Biochemist: The target is thioredoxin from Peptoclostridium acidaminophilum: MSALLVEIDKDQFQAEVLEAEGYVLVDYFSDGCVPCKALMPDVEELAAKYEGKVAFRKFNTSSARRLAISQKILGLPTITLYKGGQKVEEVTKDDATRENIDAMIAKHVG

The starting minibinder is: SLFAEIEEREEIGLARYEELAGAVRASPPGTPAQRAAARHVEDEMDRIMDPVVDKLFDIPHEGEAFKRKIAPHDAIAAVFRRIFARLDRLMQ

Computed backbone of the complex, before any changes:
Amino acid sequence: MSALLVEIDKDQFQAEVLEAEGYVLVDYFSDGCVPCKALMPDVEELAAKYEGKVAFRKFNTSSARRLAISQKILGLPTITLYKGGQKVEEVTKDDATRENIDAMIAKHVG
Amino acid sequence: SLFAEIEEREEIGLARYEELAGAVRASPPGTPAQRAAARHVEDEMDRIMDPVVDKLFDIPHEGEAFKRKIAPHDAIAAVFRRIFARLDRLMQ
């Protein structure tokens, strides 16, 4: 599987998310999050669908929990869409479905 | 309550900050030594706050229920901001 959903760590977050000018989607997960793992294939398929329009990243909160707090990640999974380094919309936990993520992205990128 | 525990963690964090601040202050500005001392402060604050962060992330999240997490989240974030504002001033 092509790695269109790219994992970043806390050292990359500033450059890859906060300093990016375009759309970036961040898939927040943790090592122990079963629903996060179950959702991942759907997010990978969406990364392919929106290739060239949205950069897709995944971020493991287990080793960077202060960063997760700074980004107001209140639970997992959380899928957050950024534009120009600013959070524009997100879906969390039970709302983090393939359908809702797809609708969220389409709403902003067309 | 979670808020009382957050207050307790801040008290512990501030005390630990005061223990560690001397090493940051003693390090020449802009050097690897100062950055290392500052990283140690950050790591210790993360460790001290982990128990309340764990509890925040364990609060059930269902539909509109996420709104009940906002105040505890903001309280925890404010603790980090207050402590790291002190660190930032030390590092100029």
């Amino acid at each position: 599987m092509s790695a269109l959903l790219v994992e970043i760590d806390k050292d990359q977050f500033q450059a890859e998310v906060l300093e990016a000018e375009g759309y970036v989607l961040v898939d927040y997960f943790s090592d122990g999050c079963v629903p996060c793992k179950a959702l991942m294939p759907d997010v990978e398929e969406l990364a392919a669908k929106y290739e060239g329009k949205v950069a897709f990243r995944k971020f493991n909160t287990s080793s960077a929990r202060r960063l997760a707090i700074s980004q107001k990640i209140l639970g997992l999974p959380t899928i957050t869409l950024y534009k120009g380094g600013q959070k524009v919309e997100e879906v969390t936990k039970d709302d983090a479905t393939r359908e809702n993520i797809d609708a969220m992205i389409a709403k902003h990128v067309g | 309550s979670l808020f009382a525990e957050i207050e307790e963690r801040e008290e512990i964090g501030l005390a630990r900050y005061e223990e560690l601040a001397g090493a940051v202050r003693a390090s020449p500005p802009g050097t690897p030594a100062q950055r290392a001392a500052a990283r140690h402060v950050e790591d210790e604050m993360d460790r001290i706050m982990d128990p309340v962060v764990d509890k925040l992330f364990d609060i059930p999240h269902e539909g509109e229920a996420f709104k009940r997490k906002i105040a505890p989240h903001d309280a925890i974030a404010a603790v980090f901001r207050r402590i790291f504002a002190r660190l930032d001033r030390l590092m100029q």

Structural biologist: Nothing here is measured in a lab; every structure and every effect comes from a computational prediction.

Biochemist: The first step makes D50->N and H61->D in the binder. What happens?

Structural biologist: The pair is predicted to probably destabilize the complex, so the start remains the parent. In helix 2, D50 forms a salt bridge with target R65, whereas neutral asparagine only rests against it. Loop residue 61 touches target K93 either way, but binder E62 now approaches the like-charged target D94. Either electrostatic change could be unfavorable.

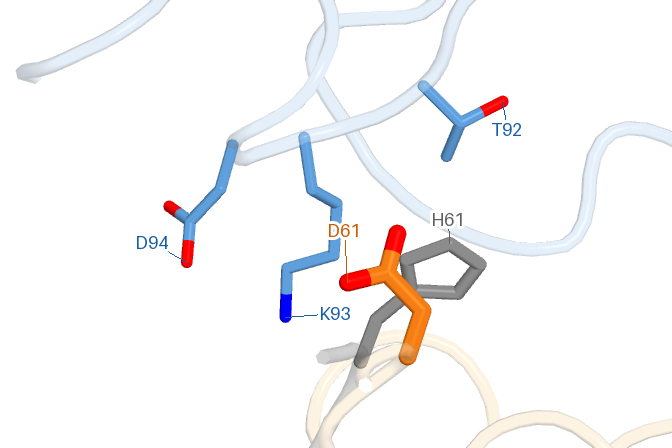
H61->D beside target T92, K93 and D94, with the old side chain gray, the new one orange and target residues blue. Throughout, dashed lines are the polar contacts of just the one model drawn; the text goes by what most predictions agree on, which may be fewer bonds.

Biochemist: What about T31->S with F84->G?

Structural biologist: These are predicted to stabilize the complex greatly, and both carry forward. Loop residue 31 makes no lasting target contact in either form. Glycine removes the helix 3 ring that lay against target R66. Binder D46 trades its salt bridge with R66 for one with target K10, which binder D43 also engages. Losing the bulky ring may let the helices settle differently, though its effect isn't isolated.

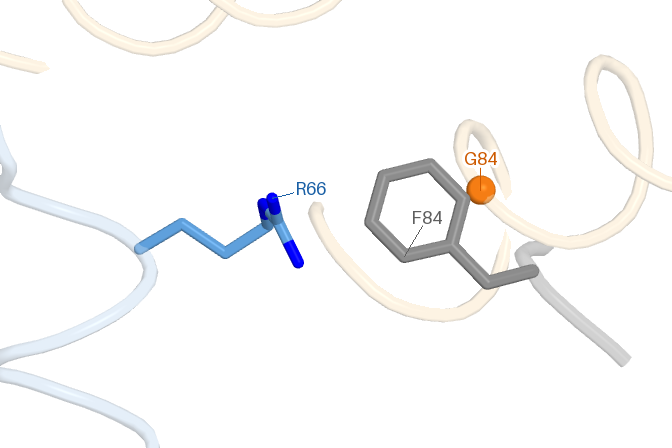
F84->G beside target R66.

Biochemist: Next come D50->W and I76->V.

Structural biologist: They are predicted to destabilize the complex severely, and the parent stays. D50 paired with target R65, and I76 in helix 3 leaned on target I69. The variant cannot be placed reliably, so its contacts are unknown. Tryptophan may be too bulky at 50.

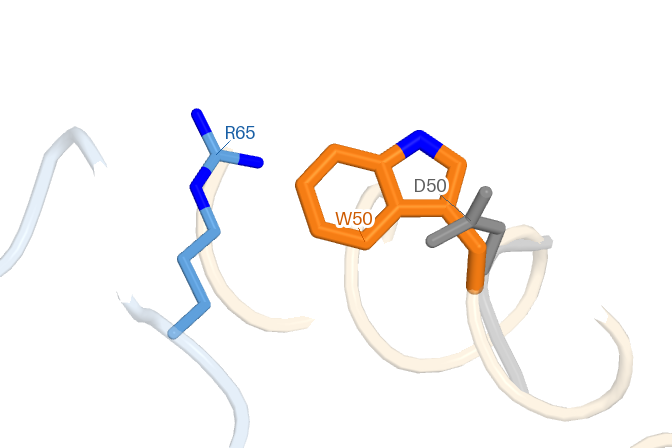
D50->W near target R65, with the old binder laid onto the new pose.

Biochemist: And E11->R with F57->W?

Structural biologist: That step is predicted to destabilize the complex and is dropped. F57 in helix 2 sits against the target loop from I73 to L76. Tryptophan keeps that patch, reaches target T61 and A68, and hydrogen bonds to the I73 backbone. However, binder H61 and K69 lose their packing against target L74, so the larger ring may disturb its neighbors. Residue 11, in helix 1, has no stable target contact before or after.

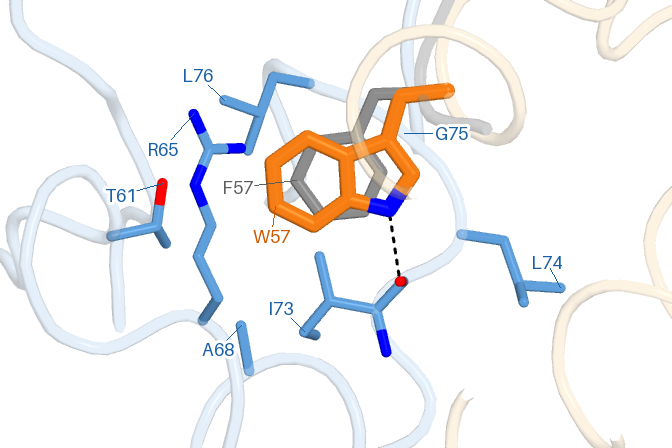
F57->W among target T61, A68 and I73 to L76.

Biochemist: Suppose F57->W comes with F80->Y instead.

Structural biologist: Predicted stability is about unchanged, so the parent stands. Tryptophan makes the same added contacts, while tyrosine in helix 3 keeps target R65 and R66 and adds I69. Binder D46 again loses its salt bridge to target K10. Touching more of the target need not give a better design.

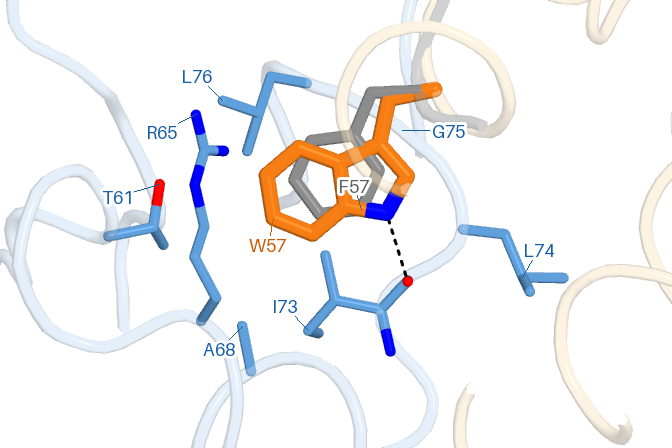
F57->W with target T61, R65, A68 and I73 to L76.

Biochemist: How do V53->Y and H73->V fare?

Structural biologist: They are predicted to destabilize the complex greatly, and neither is kept. H73 in helix 3 hydrogen bonded to the backbone of target I69 and nestled against I69, K72 and L74. Valine's side chain cannot make that bond and only grazes target I69 and S70. In helix 2, tyrosine adds target R66 to valine's contacts with R65 and I69. The binder shifts position, perhaps through added bulk, the lost bond or both.

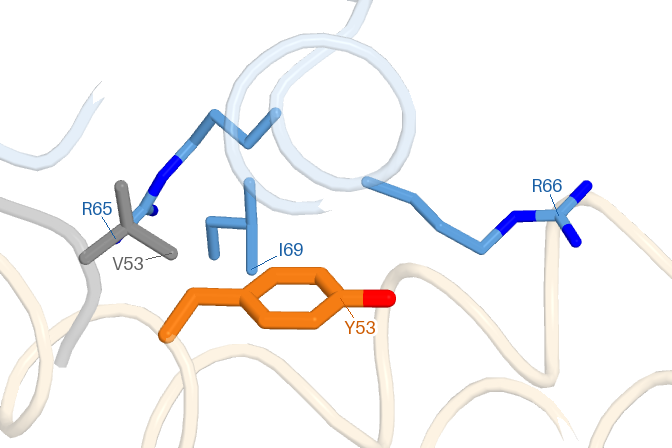
V53->Y beside target R65, R66 and I69.

Biochemist: What follows from D50->A and A77->H?

Structural biologist: This pair is predicted to stabilize the complex and gives the new parent. Alanine gives up the salt bridge with target R65 but still touches it, and binder D46 gains a hydrogen bond to that arginine's backbone. In helix 3, A77 hardly reached target I69, whereas histidine lies against I69 and S70. Filling that space may outweigh the lost charge pair.

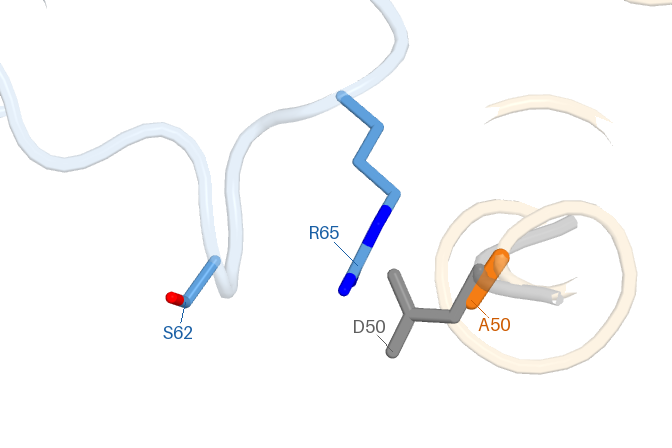
D50->A beside target S62 and R65.

Biochemist: Then A50->Y with I70->W?

Structural biologist: The prediction is that they destabilize the complex, so both are discarded. Tyrosine contacts target R65, as alanine did. In helix 3, I70 only brushed target L74, while tryptophan presses against K72 and L74. The added contacts don't explain the decline.

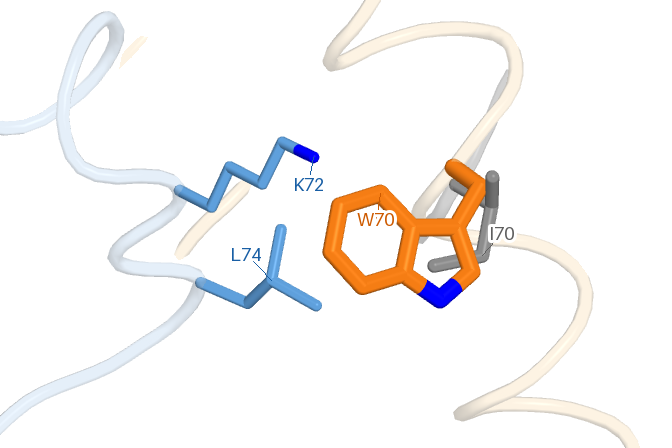
I70->W beside target K72 and L74.

Biochemist: What do I59->Y and H77->F do?

Structural biologist: They are predicted to destabilize the complex, leaving the parent in place. Loop residue 59 goes from skimming target K93 to bonding with it through the binder's backbone. Phenylalanine covers target I69 and S70 as histidine did. Meanwhile binder D46 loses its hydrogen bond to the target R66 backbone, and binder F80 leaves target I69. Those indirect losses may be the cost.

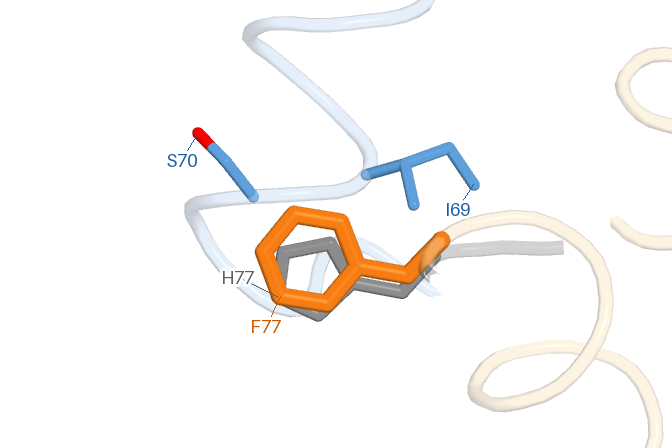
H77->F beside target I69 and S70.

Biochemist: Consider F57->M together with F80->Y.

Structural biologist: Together they are predicted to destabilize the complex and are not retained. Methionine holds target I73, L74 and G75 but loses L76, while tyrosine preserves the contacts with target R66 and I69. A flexible chain at 57 may fit the target loop less well than a flat ring.

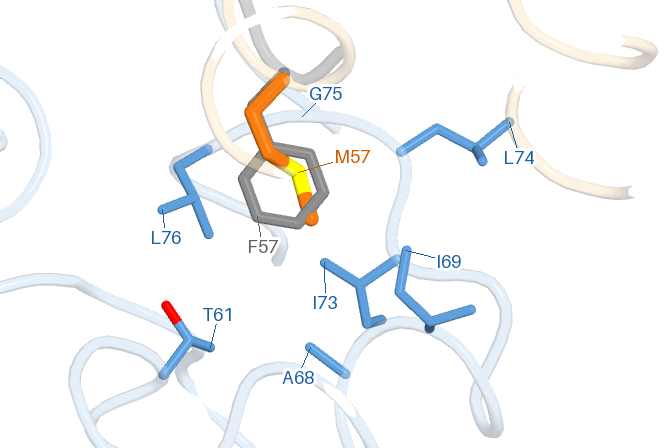
F57->M among target A68, I69 and I73 to L76.

Biochemist: And D54->Q with F80->Q?

Structural biologist: Here the predicted destabilization is large, and the parent stays. Glutamine at 54, in helix 2, loses the salt bridge to target R65 and finds no lasting replacement. Glutamine at 80 keeps target R66 but loses I69. Removing a charge pair and hydrophobic packing together plausibly explains the drop.

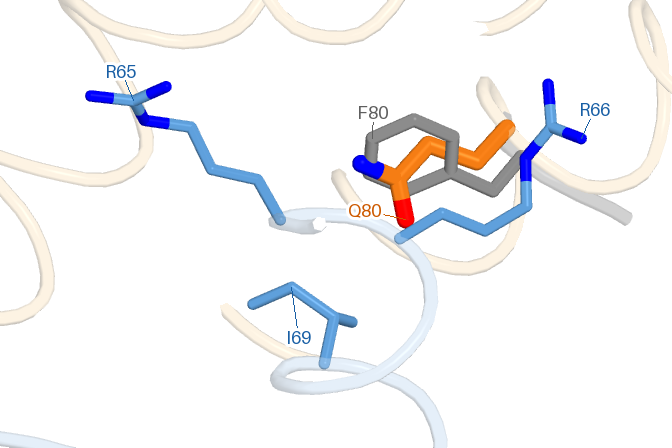
F80->Q beside target R65, R66 and I69.

Biochemist: How about H61->F and P72->D?

Structural biologist: They are predicted to leave stability essentially the same, and aren't adopted. Phenylalanine keeps histidine's contacts with target L74, T92 and K93 and adds G75, but the backbone of binder F57 loses its hydrogen bond to K93. Those changes may cancel. Residue 72 in helix 3 has no persistent target contact in either form.

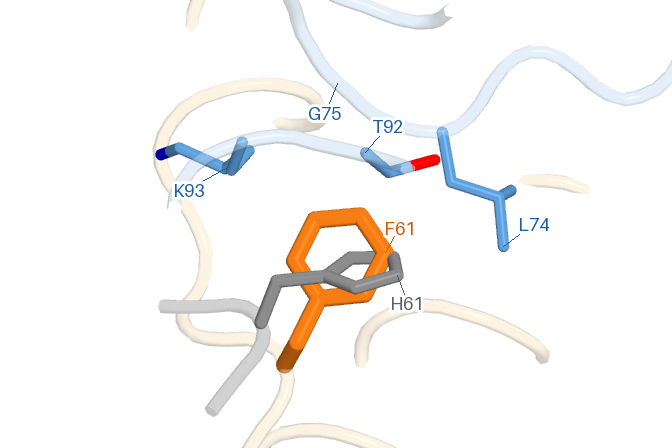
H61->F among target L74, G75, T92 and K93.

Biochemist: What is the effect of D46->W and A50->Q?

Structural biologist: They are predicted to destabilize the complex sharply and are set aside. D46 in helix 2 fitted against target A64 and R65 and hydrogen bonded to the backbone of R65 and R66, with binder A50 also against R65. The variant has no trustworthy arrangement. Tryptophan cannot accept hydrogen bonds as aspartate does, and both substitutions add bulk where room may be scarce.

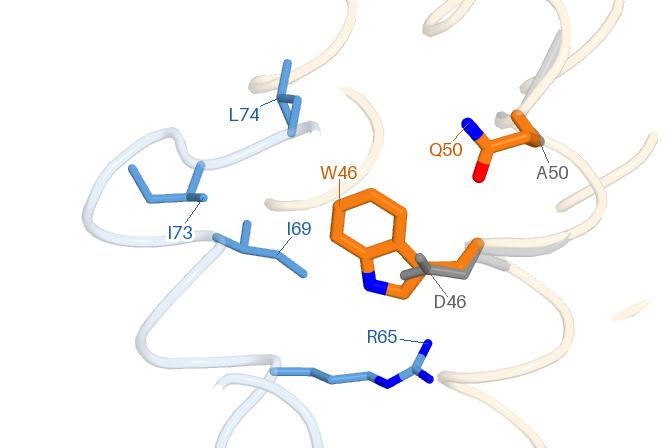
D46->W and A50->Q with target R65, I69, I73 and L74, the old binder laid onto the new pose.

Biochemist: Now take L56->V with F57->Q.

Structural biologist: This step is predicted to strongly destabilize the complex, so the parent holds. Residue 56 in helix 2 makes only glancing contact either way. Glutamine hydrogen bonds to the target I73 backbone, but retains only G75 from the ring's packing, and binder H61 loses target L74. A polar bond seems a poor replacement for covering this hydrophobic patch.

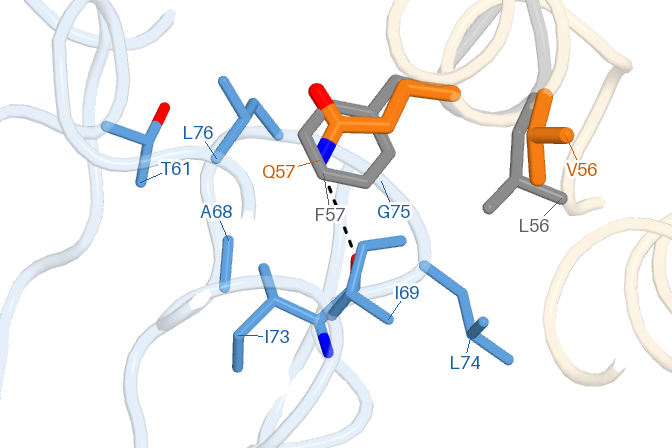
F57->Q and L56->V among target A68, I69 and I73 to L76.

Biochemist: What about D46->K and V53->Q?

Structural biologist: They are predicted to destabilize the complex greatly, and neither carries forward. No reliable placement emerges to show new contacts. Lysine puts a positive charge where aspartate met the backbone of target R65 and R66, and glutamine puts a polar group where valine met target R65 and I69. Either could be a mismatch.

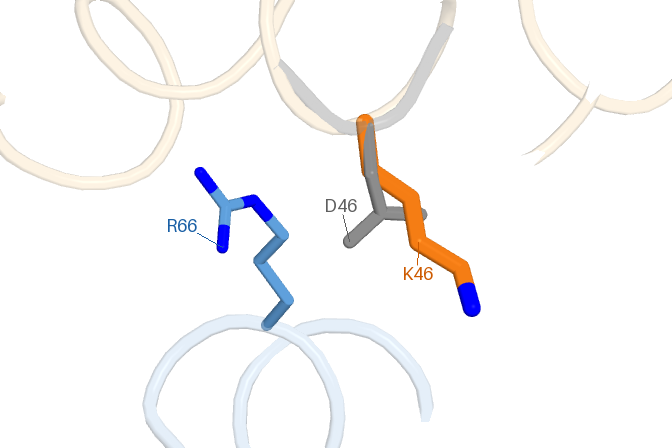
D46->K near target R66, with the old binder laid onto the new pose.

Biochemist: And I70->L with R81->D?

Structural biologist: These are predicted to stabilize the complex slightly, and both are kept. Leucine, like isoleucine, only brushes target L74. R81 in helix 3 had no lasting target contact, whereas aspartate forms a salt bridge with target R66. Binder E42 also pairs with target K10, although binder D46 loses its bond to the R66 backbone. Better charge matching may account for the small gain.

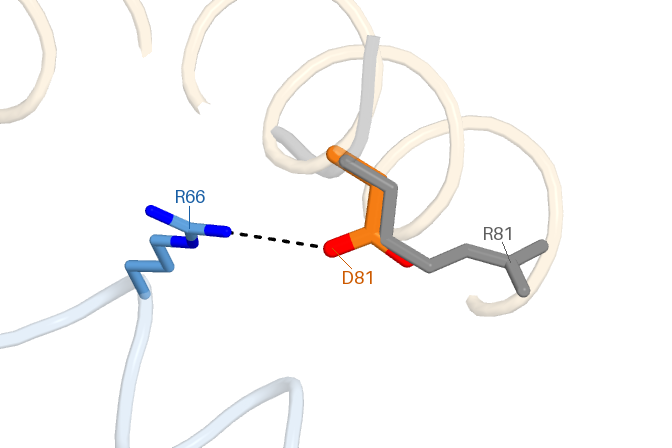
R81->D beside target R66.

Biochemist: Which design ranks best overall?

Structural biologist: The one carrying T31->S, D50->A, I70->L, A77->H, R81->D and F84->G, whose complex is predicted to be far more stable than the starting one: SLFAEIEEREEIGLARYEELAGAVRASPPGSPAQRAAARHVEDEMDRIMAPVVDKLFDIPHEGEAFKRKLAPHDAIHAVFDRIGARLDRLMQ

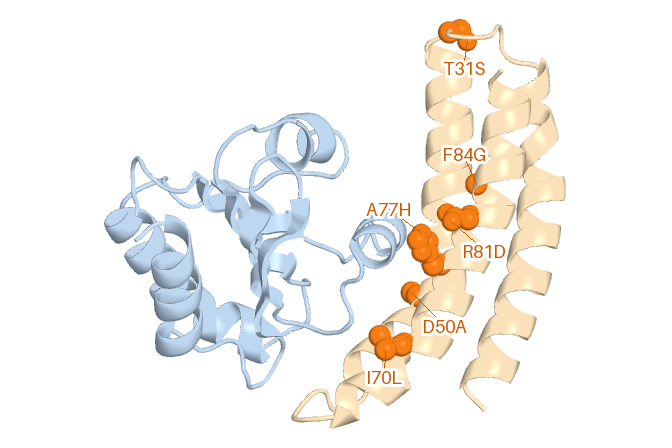
The whole final complex, with the target pale blue, the binder pale orange and side chains that differ from the start as orange spheres.

Biochemist: So what does this target want from a binder?

Structural biologist: The substitutions come in pairs, so preferences at single positions are inferences. The predictions favor acidic side chains facing the target's basic ones: binder D46 and D54 at target R65, binder D81 at target R66, and binder E42 at target K10.

They also favor covering the hydrophobic surface. Binder F57 suits the target loop from I73 to L76, with histidine or phenylalanine nearby at 61. Binder V53, I76 and F80 surround target I69, joined by binder H73, with its bond to the target backbone, and H77. Small residues are favored at binder positions 50 and 84.

On the binder, the predictions argue against bulk or positive charge at 46, large rings at 50, 53 and 70, valine at 73, and glutamine at 53, 54, 57 or 80. At 57, methionine appears less suitable and tryptophan brings no gain despite its wider reach, so phenylalanine remains the favored side chain.